A phenylalanine on a helix of the target, an EthD family reductase, sits amid the surface that this nanobody covers in the model. All structures and outcomes here come from computation, not measurement.

Target sequence: MAKLLVVYDQPTNKEGFDAHYFGTHIPLAEKLPNVKSVQANRVLGVQNSDLNPYLVVQIEFDNMEELNQNMGSPQGKELTADGKNLMEFISKPPTIMIVD

Starting nanobody: QVQLVESGGGLVQAGGSLRLSCAVSGRTSGTIVAGWFRQAPGKEREFVATIVGGSGSTLYADSVKGRFTISRDTAKNMVFLQMNSLKIEDTALYYCAVLGEGSGGNPFVVEIRRYWGQGTQVTVSS

Modelled complex:
Amino acid sequence: MAKLLVVYDQPTNKEGFDAHYFGTHIPLAEKLPNVKSVQANRVLGVQNSDLNPYLVVQIEFDNMEELNQNMGSPQGKELTADGKNLMEFISKPPTIMIVD
Amino acid sequence: QVQLVESGGGLVQAGGSLRLSCAVSGRTSGTIVAGWFRQAPGKEREFVATIVGGSGSTLYADSVKGRFTISRDTAKNMVFLQMNSLKIEDTALYYCAVLGEGSGGNPFVVEIRRYWGQGTQVTVSS
């Protein structure tokens, strides 16, 4: 099992972020082949940290090999490239972690 | 459980108009974004329009700009798509979708889920 954990900080333009994420980014993510699951969570509170996260997304793959193939695929590259469009609504790129 | 029910589809002549409605029911703490998607036979589902819950800001696919208008009635938990100047290529199964917050007991996070309706058919004839 392998997961991408994507953390978006509070957007500078929340409404623009939500609209673009829903209308463009999510549809691109749905083109990813062989994804086991996707879960998105809005952050309500943080303890023991100054971090100010807004949205946490987990993308689960069967294993690391599937994760790497997906990220290198045309669909994975198209999704990553849409990150530039999201930058209009956020002050920095999302934090991306690979977890087990 | 959240359910979305579309209505208002049908057969319409090119150049005509239709208004689609989407009723949102069930347990959700709120609708963040609502939208419409469509799928023509043999094609992938494509984005049509979105509306943001708070501000009412909208986004449209280029193919429908100036012809379609998305709106919502938050008191009735309804989403609408006014379709004007319909073309034969607008023929598709139209889906309502919402991005909403689930009803969890976790004080630190709430799940964001996308919910789909079953679709309503729009057929545009010459």
């Amino acid at each position: 099992m392998a997961k991408l954990l994507v953390v978006y900080d509070q957007p500078t333009n929340k409404e623009g972020f939500d609209a673009h994420y829903f209308g463009t980014h999510i549809p691109l993510a749905e083109k990813l082949p062989n994804v086991k699951s996707v879960q998105a969570n809005r952050v309500l509170g943080v303890q023991n940290s100054d971090l100010n996260p807004y949205l946490v997304v987990q993308i689960e793959f069967d294993n690391m090999e599937e994760l790497n193939q997906n990220m290198g695929s045309p669909q994975g590259k198209e999704l990553t490239a849409d990150g530039k469009n999201l930058m209009e609504f956020i002050s920095k790129p999302p934090t991306i972690m690979i977890v087990d | 459980q959240v359910q979305l029910v579309e209505s208002g589809g049908g057969l319409v002549q090119a150049g005509g108009s239709l208004r689609l409605s989407c009723a949102v029911s069930g347990r959700t703490s709120g609708t963040i974004v609502a939208g419409w998607f469509r799928q023509a036979p043999g094609k992938e589902r494509e984005f049509v329009a979105t509306i943001v819950g708070g501000s009412g800001s909208t986004l449209y696919a280029d193919s429908v700009k100036g012809r379609f208008t998305i709106s919502r009635d938050t008191a009735k938990n309804m989403v609408f798509l006014q379709m004007n100047s319909l073309k034969i290529e607008d023929t598709a199964l139209y889906y309502c979708a919402v991005l909403g917050e689930g009803s969890g007991g976790n004080p630190f996070v709430v799940e964001i889920r996308r919910y789909w309706g079953q679709g309503t058919q729009v057929t545009v004839s010459s």

Numbering runs sequentially along each chain, not by an antibody scheme. That phenylalanine is target Phe22, and nearby the binder's CDR3 loop pairs with the target backbone from Ala40 to Gly45. Mutations are always in the binder. Each design is compared with the parent sequence, the best design so far.

What does Arg114→Ile do, given that the CDR3 arginine lies against target Phe22 and Ile26 and forms a salt bridge with Glu30?

Result: Predicted affinity falls, and the parent sequence stays. No reliable binding pose emerges, plausibly because isoleucine cannot pair with the glutamate's charge.

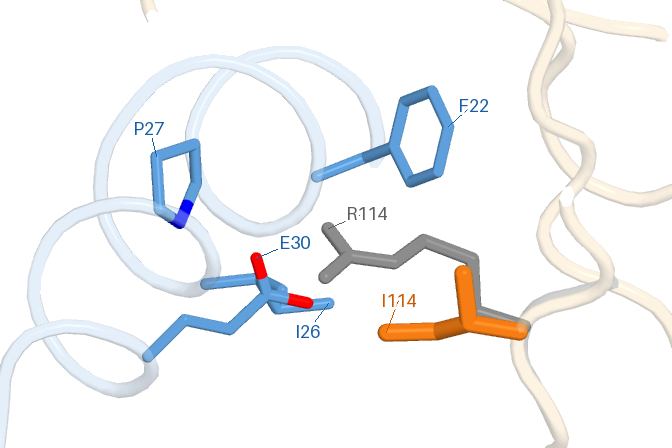
Arg114→Ile near target Phe22 and Glu30, with the old side chain gray, the new one orange and target residues blue. Only one of the repeated predictions is pictured each time, with dashes for its possible hydrogen bonds; some don't hold up in repeat predictions, and the text doesn't count them.

How does Ile112→Leu fare, where CDR3 shares a backbone hydrogen bond with target Ala40 and touches Asn41 and Arg42?

Result: The calculation is essentially indifferent, so isoleucine stays. Leucine loses the Asn41 contact but keeps the backbone bond, which may matter more.

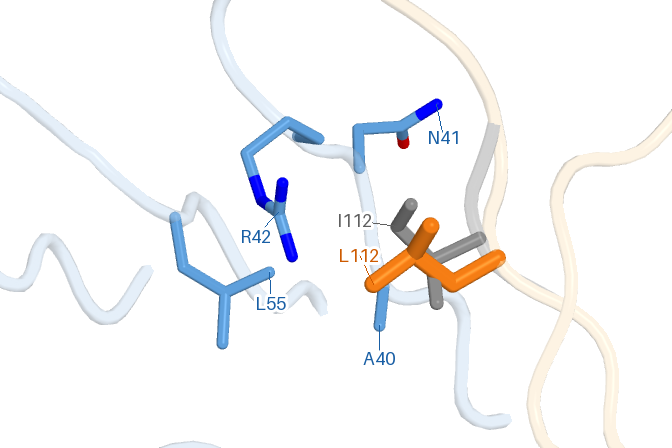
Ile112→Leu beside target Ala40, Asn41 and Arg42.

What about Gly35→Val/Pro107→Leu/Phe108→Met/Ile112→Tyr? Gly35 grazes target Phe22, Pro107 grazes target Leu44 and Gly45, Phe108 bonds to their backbone, and Ile112 pairs with target Ala40.

Result: The set is disfavored by the calculation and dropped. The binder cannot be placed with confidence; added bulk may crowd the interface, but no mutation can be singled out.

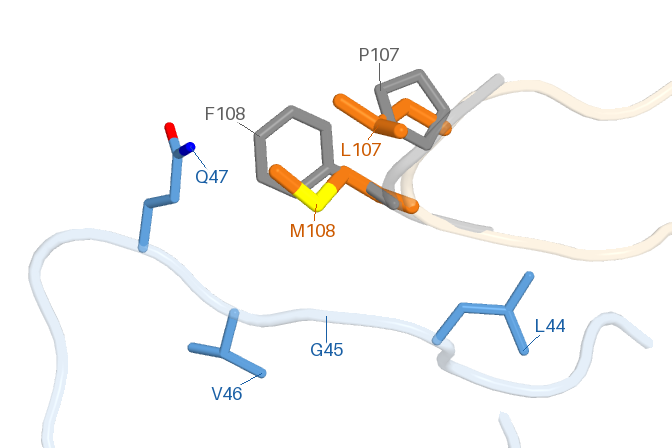
Phe108→Met/Pro107→Leu beside target Leu44 through Gln47.

Does Val33→Trp/Val109→Asn help or hurt? Val33 in CDR1 rests on target Asp18 and Phe22, while Val109 in CDR3 skims target Asn41 through Leu44.

Result: The pair is expected to hurt and is not kept. Its pose is uncertain. Tryptophan may be too large for the space against the helix, though asparagine could contribute.

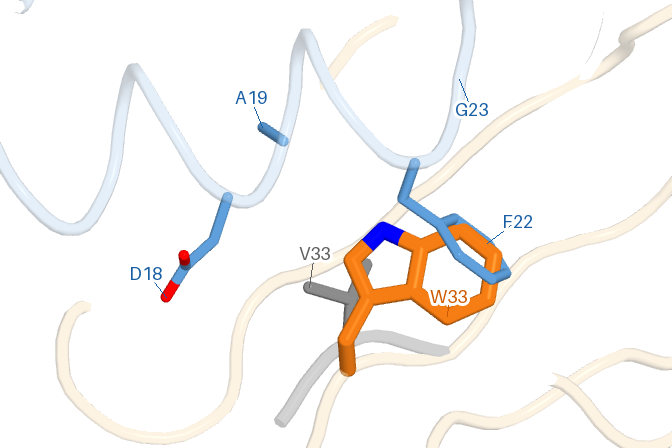
Val33→Trp laid onto the parent's pose, near target Asp18 and Phe22.

And Val33→Arg alone, replacing that same contact with target Asp18 and Phe22?

Result: It is predicted to destabilize the complex, and valine stays. No dependable pose shows arginine pairing with the aspartate. As with tryptophan, size is a likely obstacle.

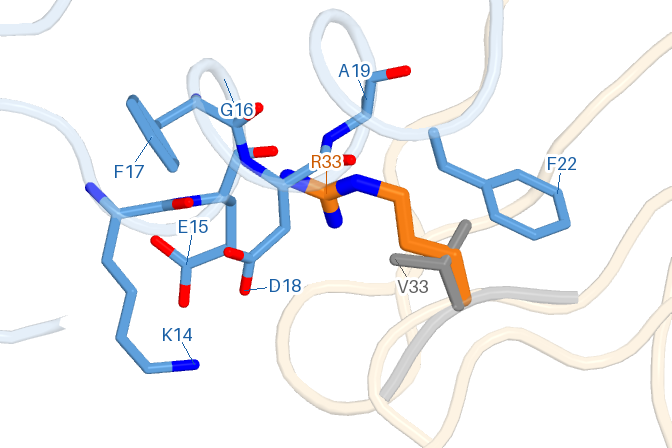
Val33→Arg laid onto the parent's pose, near target Glu15, Asp18 and Phe22.

What follows from Ser55→Gln/Leu99→Phe/Val109→Leu/Val110→Ala? Ser55 in CDR2 touches target Glu15. In CDR3, Leu99 meets target Phe22, Val109 skims the target strand, and Val110 lies against target Arg42 and Leu44.

Result: Predicted affinity rises, and this becomes the parent sequence. Gln55 makes a backbone hydrogen bond to target Glu15, Phe99 meets target Phe22, Leu109 packs against target Asn41 and Val43, and Ala110 keeps the backbone pairing with target Arg42. Binder Thr50 and Ser57 also gain hydrogen bonds to the helix, though some packing elsewhere is lost. Aromatic contact and leucine's longer reach may both contribute.

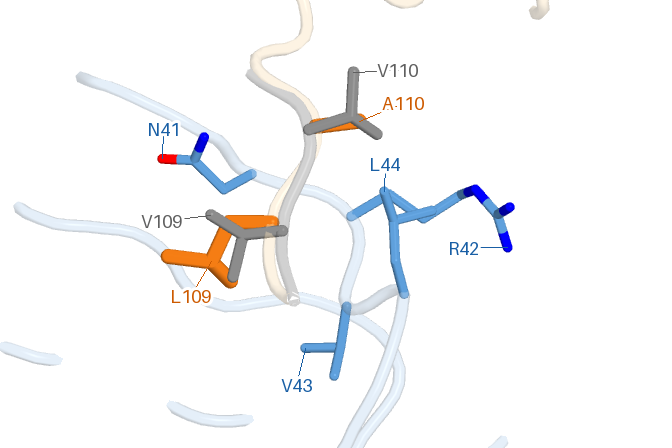
Val110→Ala/Val109→Leu along target Asn41 through Leu44.

How does Gly54→Ser/Phe99→Tyr/Arg114→Phe compare? Gly54 brushes target Glu15, Phe99 contacts target Phe22, and Arg114 pairs with target Glu30.

Result: It is strongly disfavored and discarded, with no trustworthy pose. Removing the salt bridge is again a suspect, as is the added tyrosine hydroxyl.

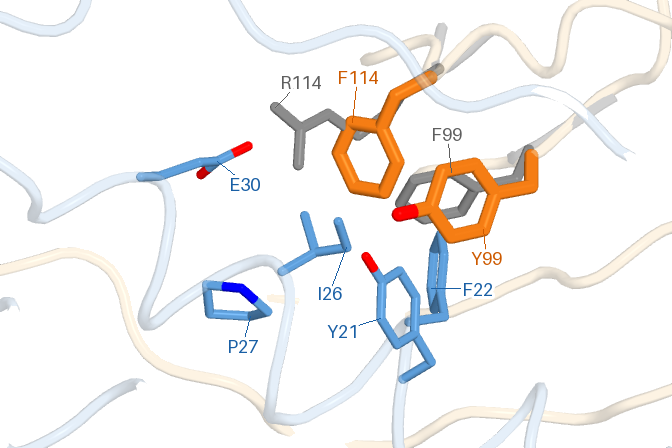
Phe99→Tyr/Arg114→Phe near target Phe22, Ile26 and Glu30.

What happens with Val52→Ile/Leu59→Phe/Phe108→His/Ile112→Leu? In CDR2, Val52 touches target Glu15, Asp18 and Ala19, and Leu59 touches target Ala19 and His20. Phe108 and Ile112 hold the ends of the backbone pairing.

Result: Predicted affinity falls, so the parent sequence stands. The binder shifts to another surface, with Phe59 on target Ile96 through Ile98, Leu112 near target Pro33 and Gln69, and His108 lacking a steady partner. The shift suggests that the original fit is spoiled.

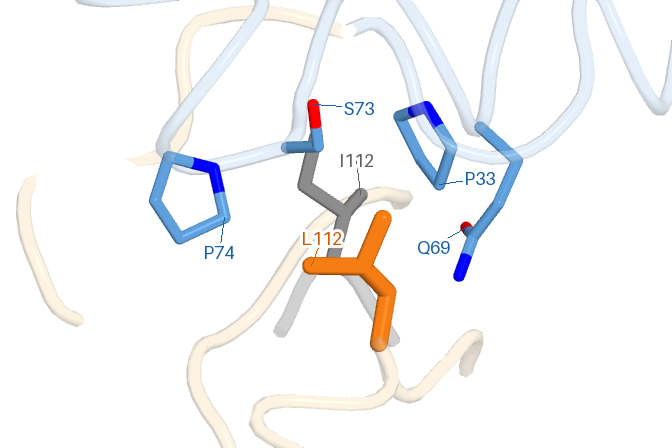
Ile112→Leu near target Pro33, Gln69, Ser73 and Pro74, with the old binder laid onto the new pose.

Where does Val33→Arg/Leu109→Ala lead, when Val33 touches target Asp18 and Phe22, and Leu109 touches target Asn41 and Val43?

Result: The pair is expected to hurt badly and is dropped. Its placement is unresolved. Arginine is already disfavored alone, and alanine probably gives up packing against the strand.

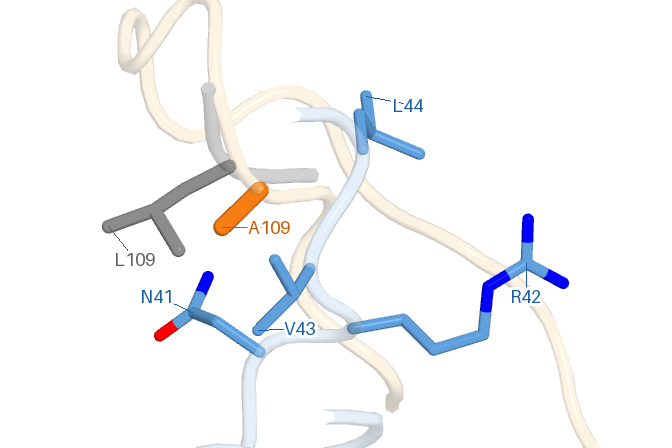
Leu109→Ala beside target Asn41 and Val43.

What of Thr50→His/Ala110→Ser/Ile112→Leu? The old residues hydrogen-bond to the backbone of target Ala19, Arg42 and Ala40, respectively.

Result: Predicted affinity falls sharply, and none is kept. There is no convincing pose. Since Leu112 alone is about neutral in the starting design, suspicion leans toward the bulky histidine or polar serine.

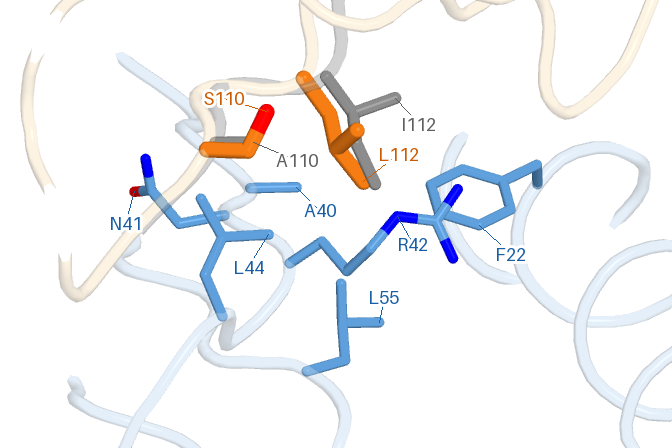
Ile112→Leu/Ala110→Ser near target Phe22, Ala40, Arg42 and Leu44.

How does Leu59→Ala affect the complex, where the CDR2 leucine contacts target Ala19 and His20?

Result: It is favored by the calculation and joins the parent sequence. Alanine touches only Ala19. The contacts do not explain the gain, though a smaller side chain may sit more easily against the helix.

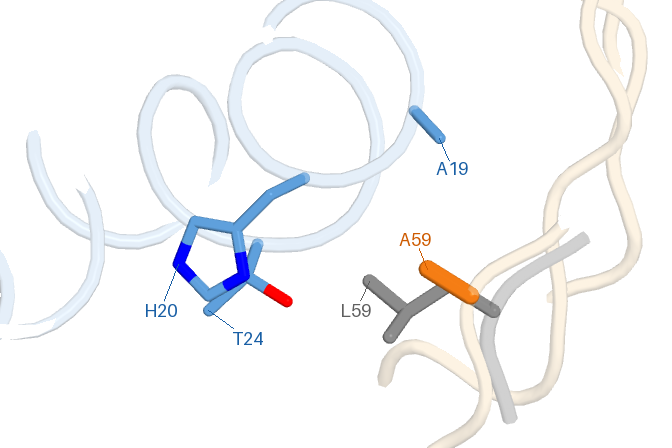
Leu59→Ala beside target Ala19 and His20.

What does Val52→Pro do to a CDR2 position lying against target Glu15, Asp18 and Ala19?

Result: It is predicted to destabilize the complex greatly, so valine remains. No clear pose is found. Proline restricts the backbone and removes its amide hydrogen, which may distort CDR2.

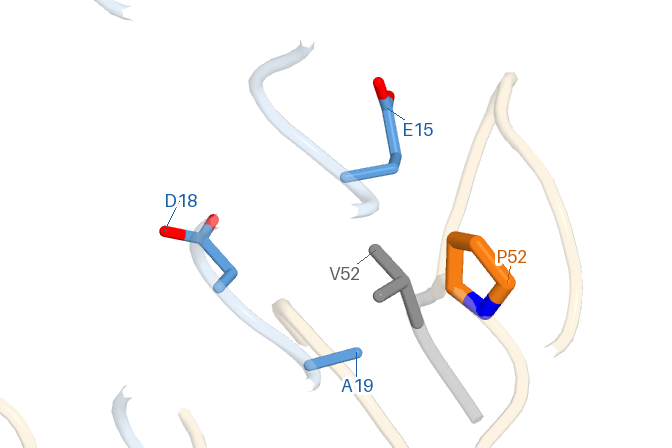
Val52→Pro beside target Glu15, Asp18 and Ala19.

And Ser57→Thr/Gly102→Glu? Ser57 in CDR2 hydrogen-bonds to target Glu15 through backbone and side chain, while Gly102 in CDR3 has no lasting target contact.

Result: The pair is predicted to stabilize the complex and is carried forward. Thr57 keeps those bonds, and Glu102 finds no steady partner. Binder Glu44 now reaches target Lys31, and the Ala110 backbone bonds to target Asn41. Threonine's branching may steady CDR2, although its effect is not isolated.

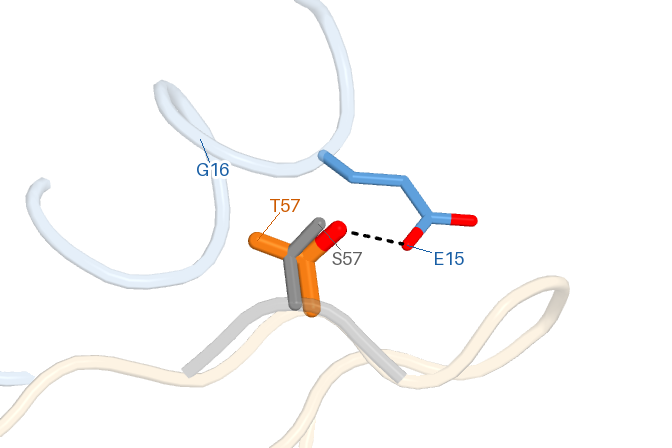
Ser57→Thr beside target Glu15 and Gly16.

What comes of Thr57→Tyr/Thr58→Asp/Phe99→Gly/Phe108→Gly? Thr57 bonds to target Glu15, Thr58 grazes target Ala19, Phe99 meets target Phe22, and Phe108 covers target Gly45 and Gln47.

Result: The calculation heavily disfavors this design, which is set aside without a credible pose. Replacing aromatic rings with glycine probably removes packing and loosens CDR3.

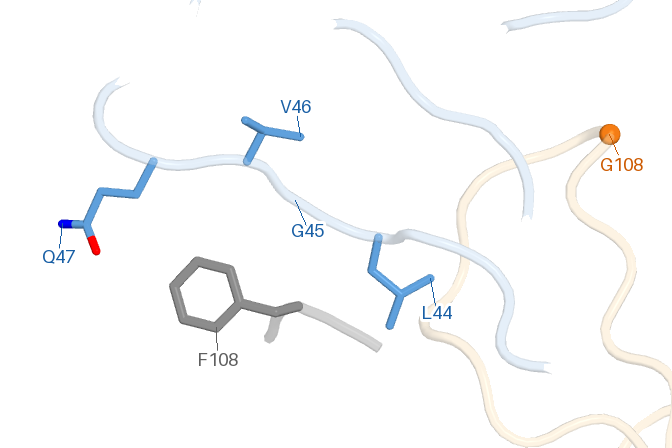
Phe108→Gly laid onto the parent's pose, beside target Leu44 through Gln47.

How does Phe99→Tyr/Asn106→Arg/Pro107→Asp/Leu109→Ile fare in CDR3? Phe99 contacts target Phe22, Asn106 and Pro107 brush target Leu44, and Leu109 rests on target Asn41 and Val43.

Result: Predicted affinity drops steeply, leaving the parent sequence in place. Tyr99 adds a hydrogen bond to the target Phe22 backbone, but Ile109 loses target Val43. Thr50's packing on target Ala19 and Ala110's bond to target Asn41 also go. These losses may outweigh the new bond.

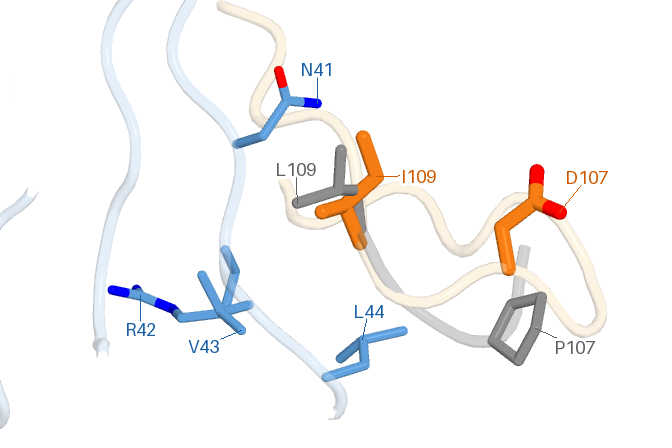
Leu109→Ile/Pro107→Asp along target Asn41 through Leu44.

What is the effect of Arg113→Lys, at a CDR3 position without steady target contact?

Result: Predicted affinity is about unchanged, and arginine is retained. Lysine keeps the charge and likewise stays off the target, which probably explains the tolerance.

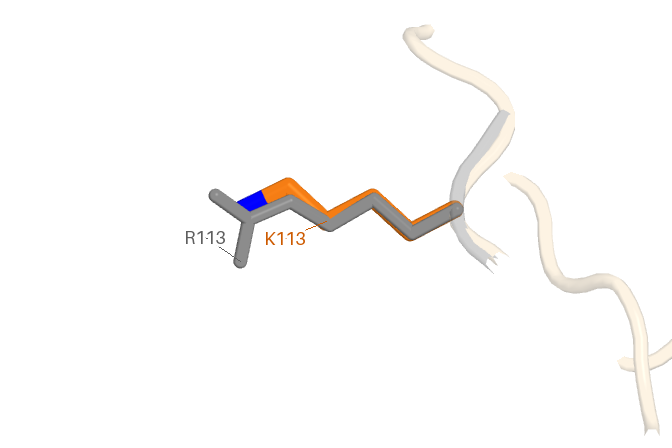
Arg113→Lys, with no target residue close enough to draw.

What about Thr57→Ser/Phe99→Leu, restoring the starting residues opposite target Glu15 and Phe22?

Result: This is expected to hurt considerably and is not adopted. Both still touch their partners, but Ser57 lacks the backbone bond to target Glu15. Thr50 loses its bond to target Ala19, and binder Glu44 leaves target Lys31. Some starting contacts return, suggesting that Thr57 and Phe99 together influence how the binder seats.

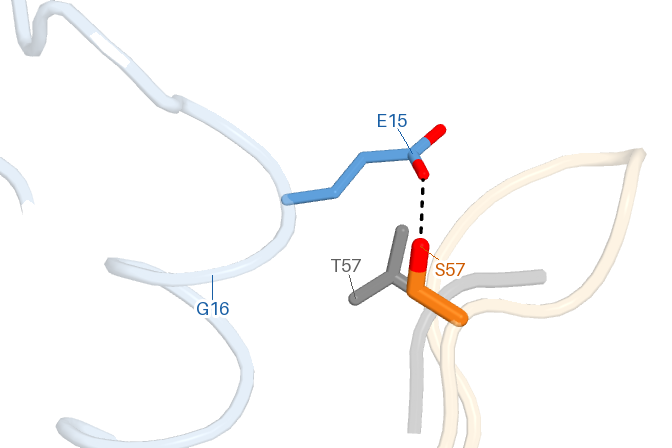
Thr57→Ser beside target Glu15 and Gly16.

How does Thr31→Ile/Gly53→Trp/Gln55→Gly compare? Thr31 in CDR1 and Gly53 in CDR2 have no steady partners, while Gln55 touches target Glu15 and bonds to it through the backbone.

Result: The set is expected to help and becomes the parent sequence. Gly55 keeps the backbone bond, while Ile31 and Trp53 make no lasting contact. Val52 loses target Asp18, and Gly56 loses a bond to target Glu15, so the contacts leave the gain unexplained.

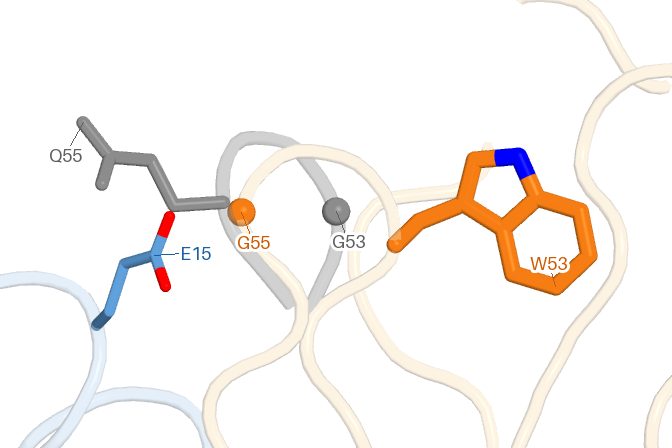
Gln55→Gly/Gly53→Trp near target Glu15.

This last design is the best overall, with predicted affinity far above the start and a confidently modelled interface. It carries Thr31→Ile/Gly53→Trp/Ser55→Gly/Ser57→Thr/Leu59→Ala/Leu99→Phe/Gly102→Glu/Val109→Leu/Val110→Ala.

Final sequence: QVQLVESGGGLVQAGGSLRLSCAVSGRTSGIIVAGWFRQAPGKEREFVATIVWGGGTTAYADSVKGRFTISRDTAKNMVFLQMNSLKIEDTALYYCAVFGEESGGNPFLAEIRRYWGQGTQVTVSS

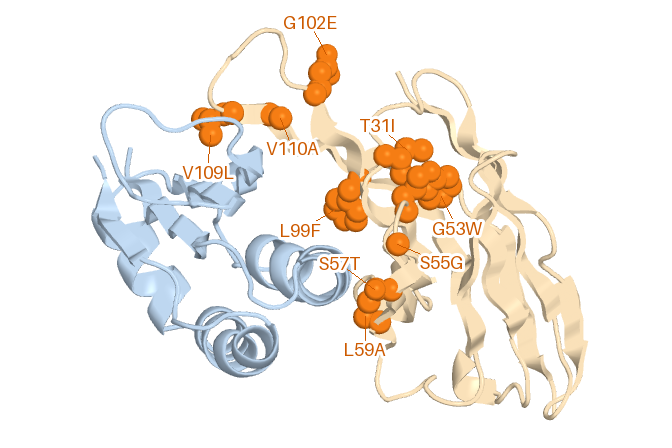
The final complex, with the target pale blue, the binder pale orange and side chains that differ from the start as orange spheres.

What does this target want from a binder? The predictions favor a CDR3 whose backbone at positions 108, 110 and 112 pairs with the target between Ala40 and Gly45, with nonpolar packing from Phe108, Leu109 and Ile112. They favor surrounding target Phe22 with binder Ile32, Val33 and Phe99, and matching target Glu30, Lys31 and Arg42 with the opposite charges of binder Arg114, Glu44 and Glu101. Against target Glu15 and Ala19, they prefer compact CDR2 residues: Thr50 and Thr57 for hydrogen bonds, Val52 and Ala59 for packing.

The clearest things to avoid are arginine at binder position 33, proline at 52 and a hydrophobic replacement for Arg114. Tyrosine at 99 and replacements for Phe108 also appear only in disfavored designs, though always alongside other mutations.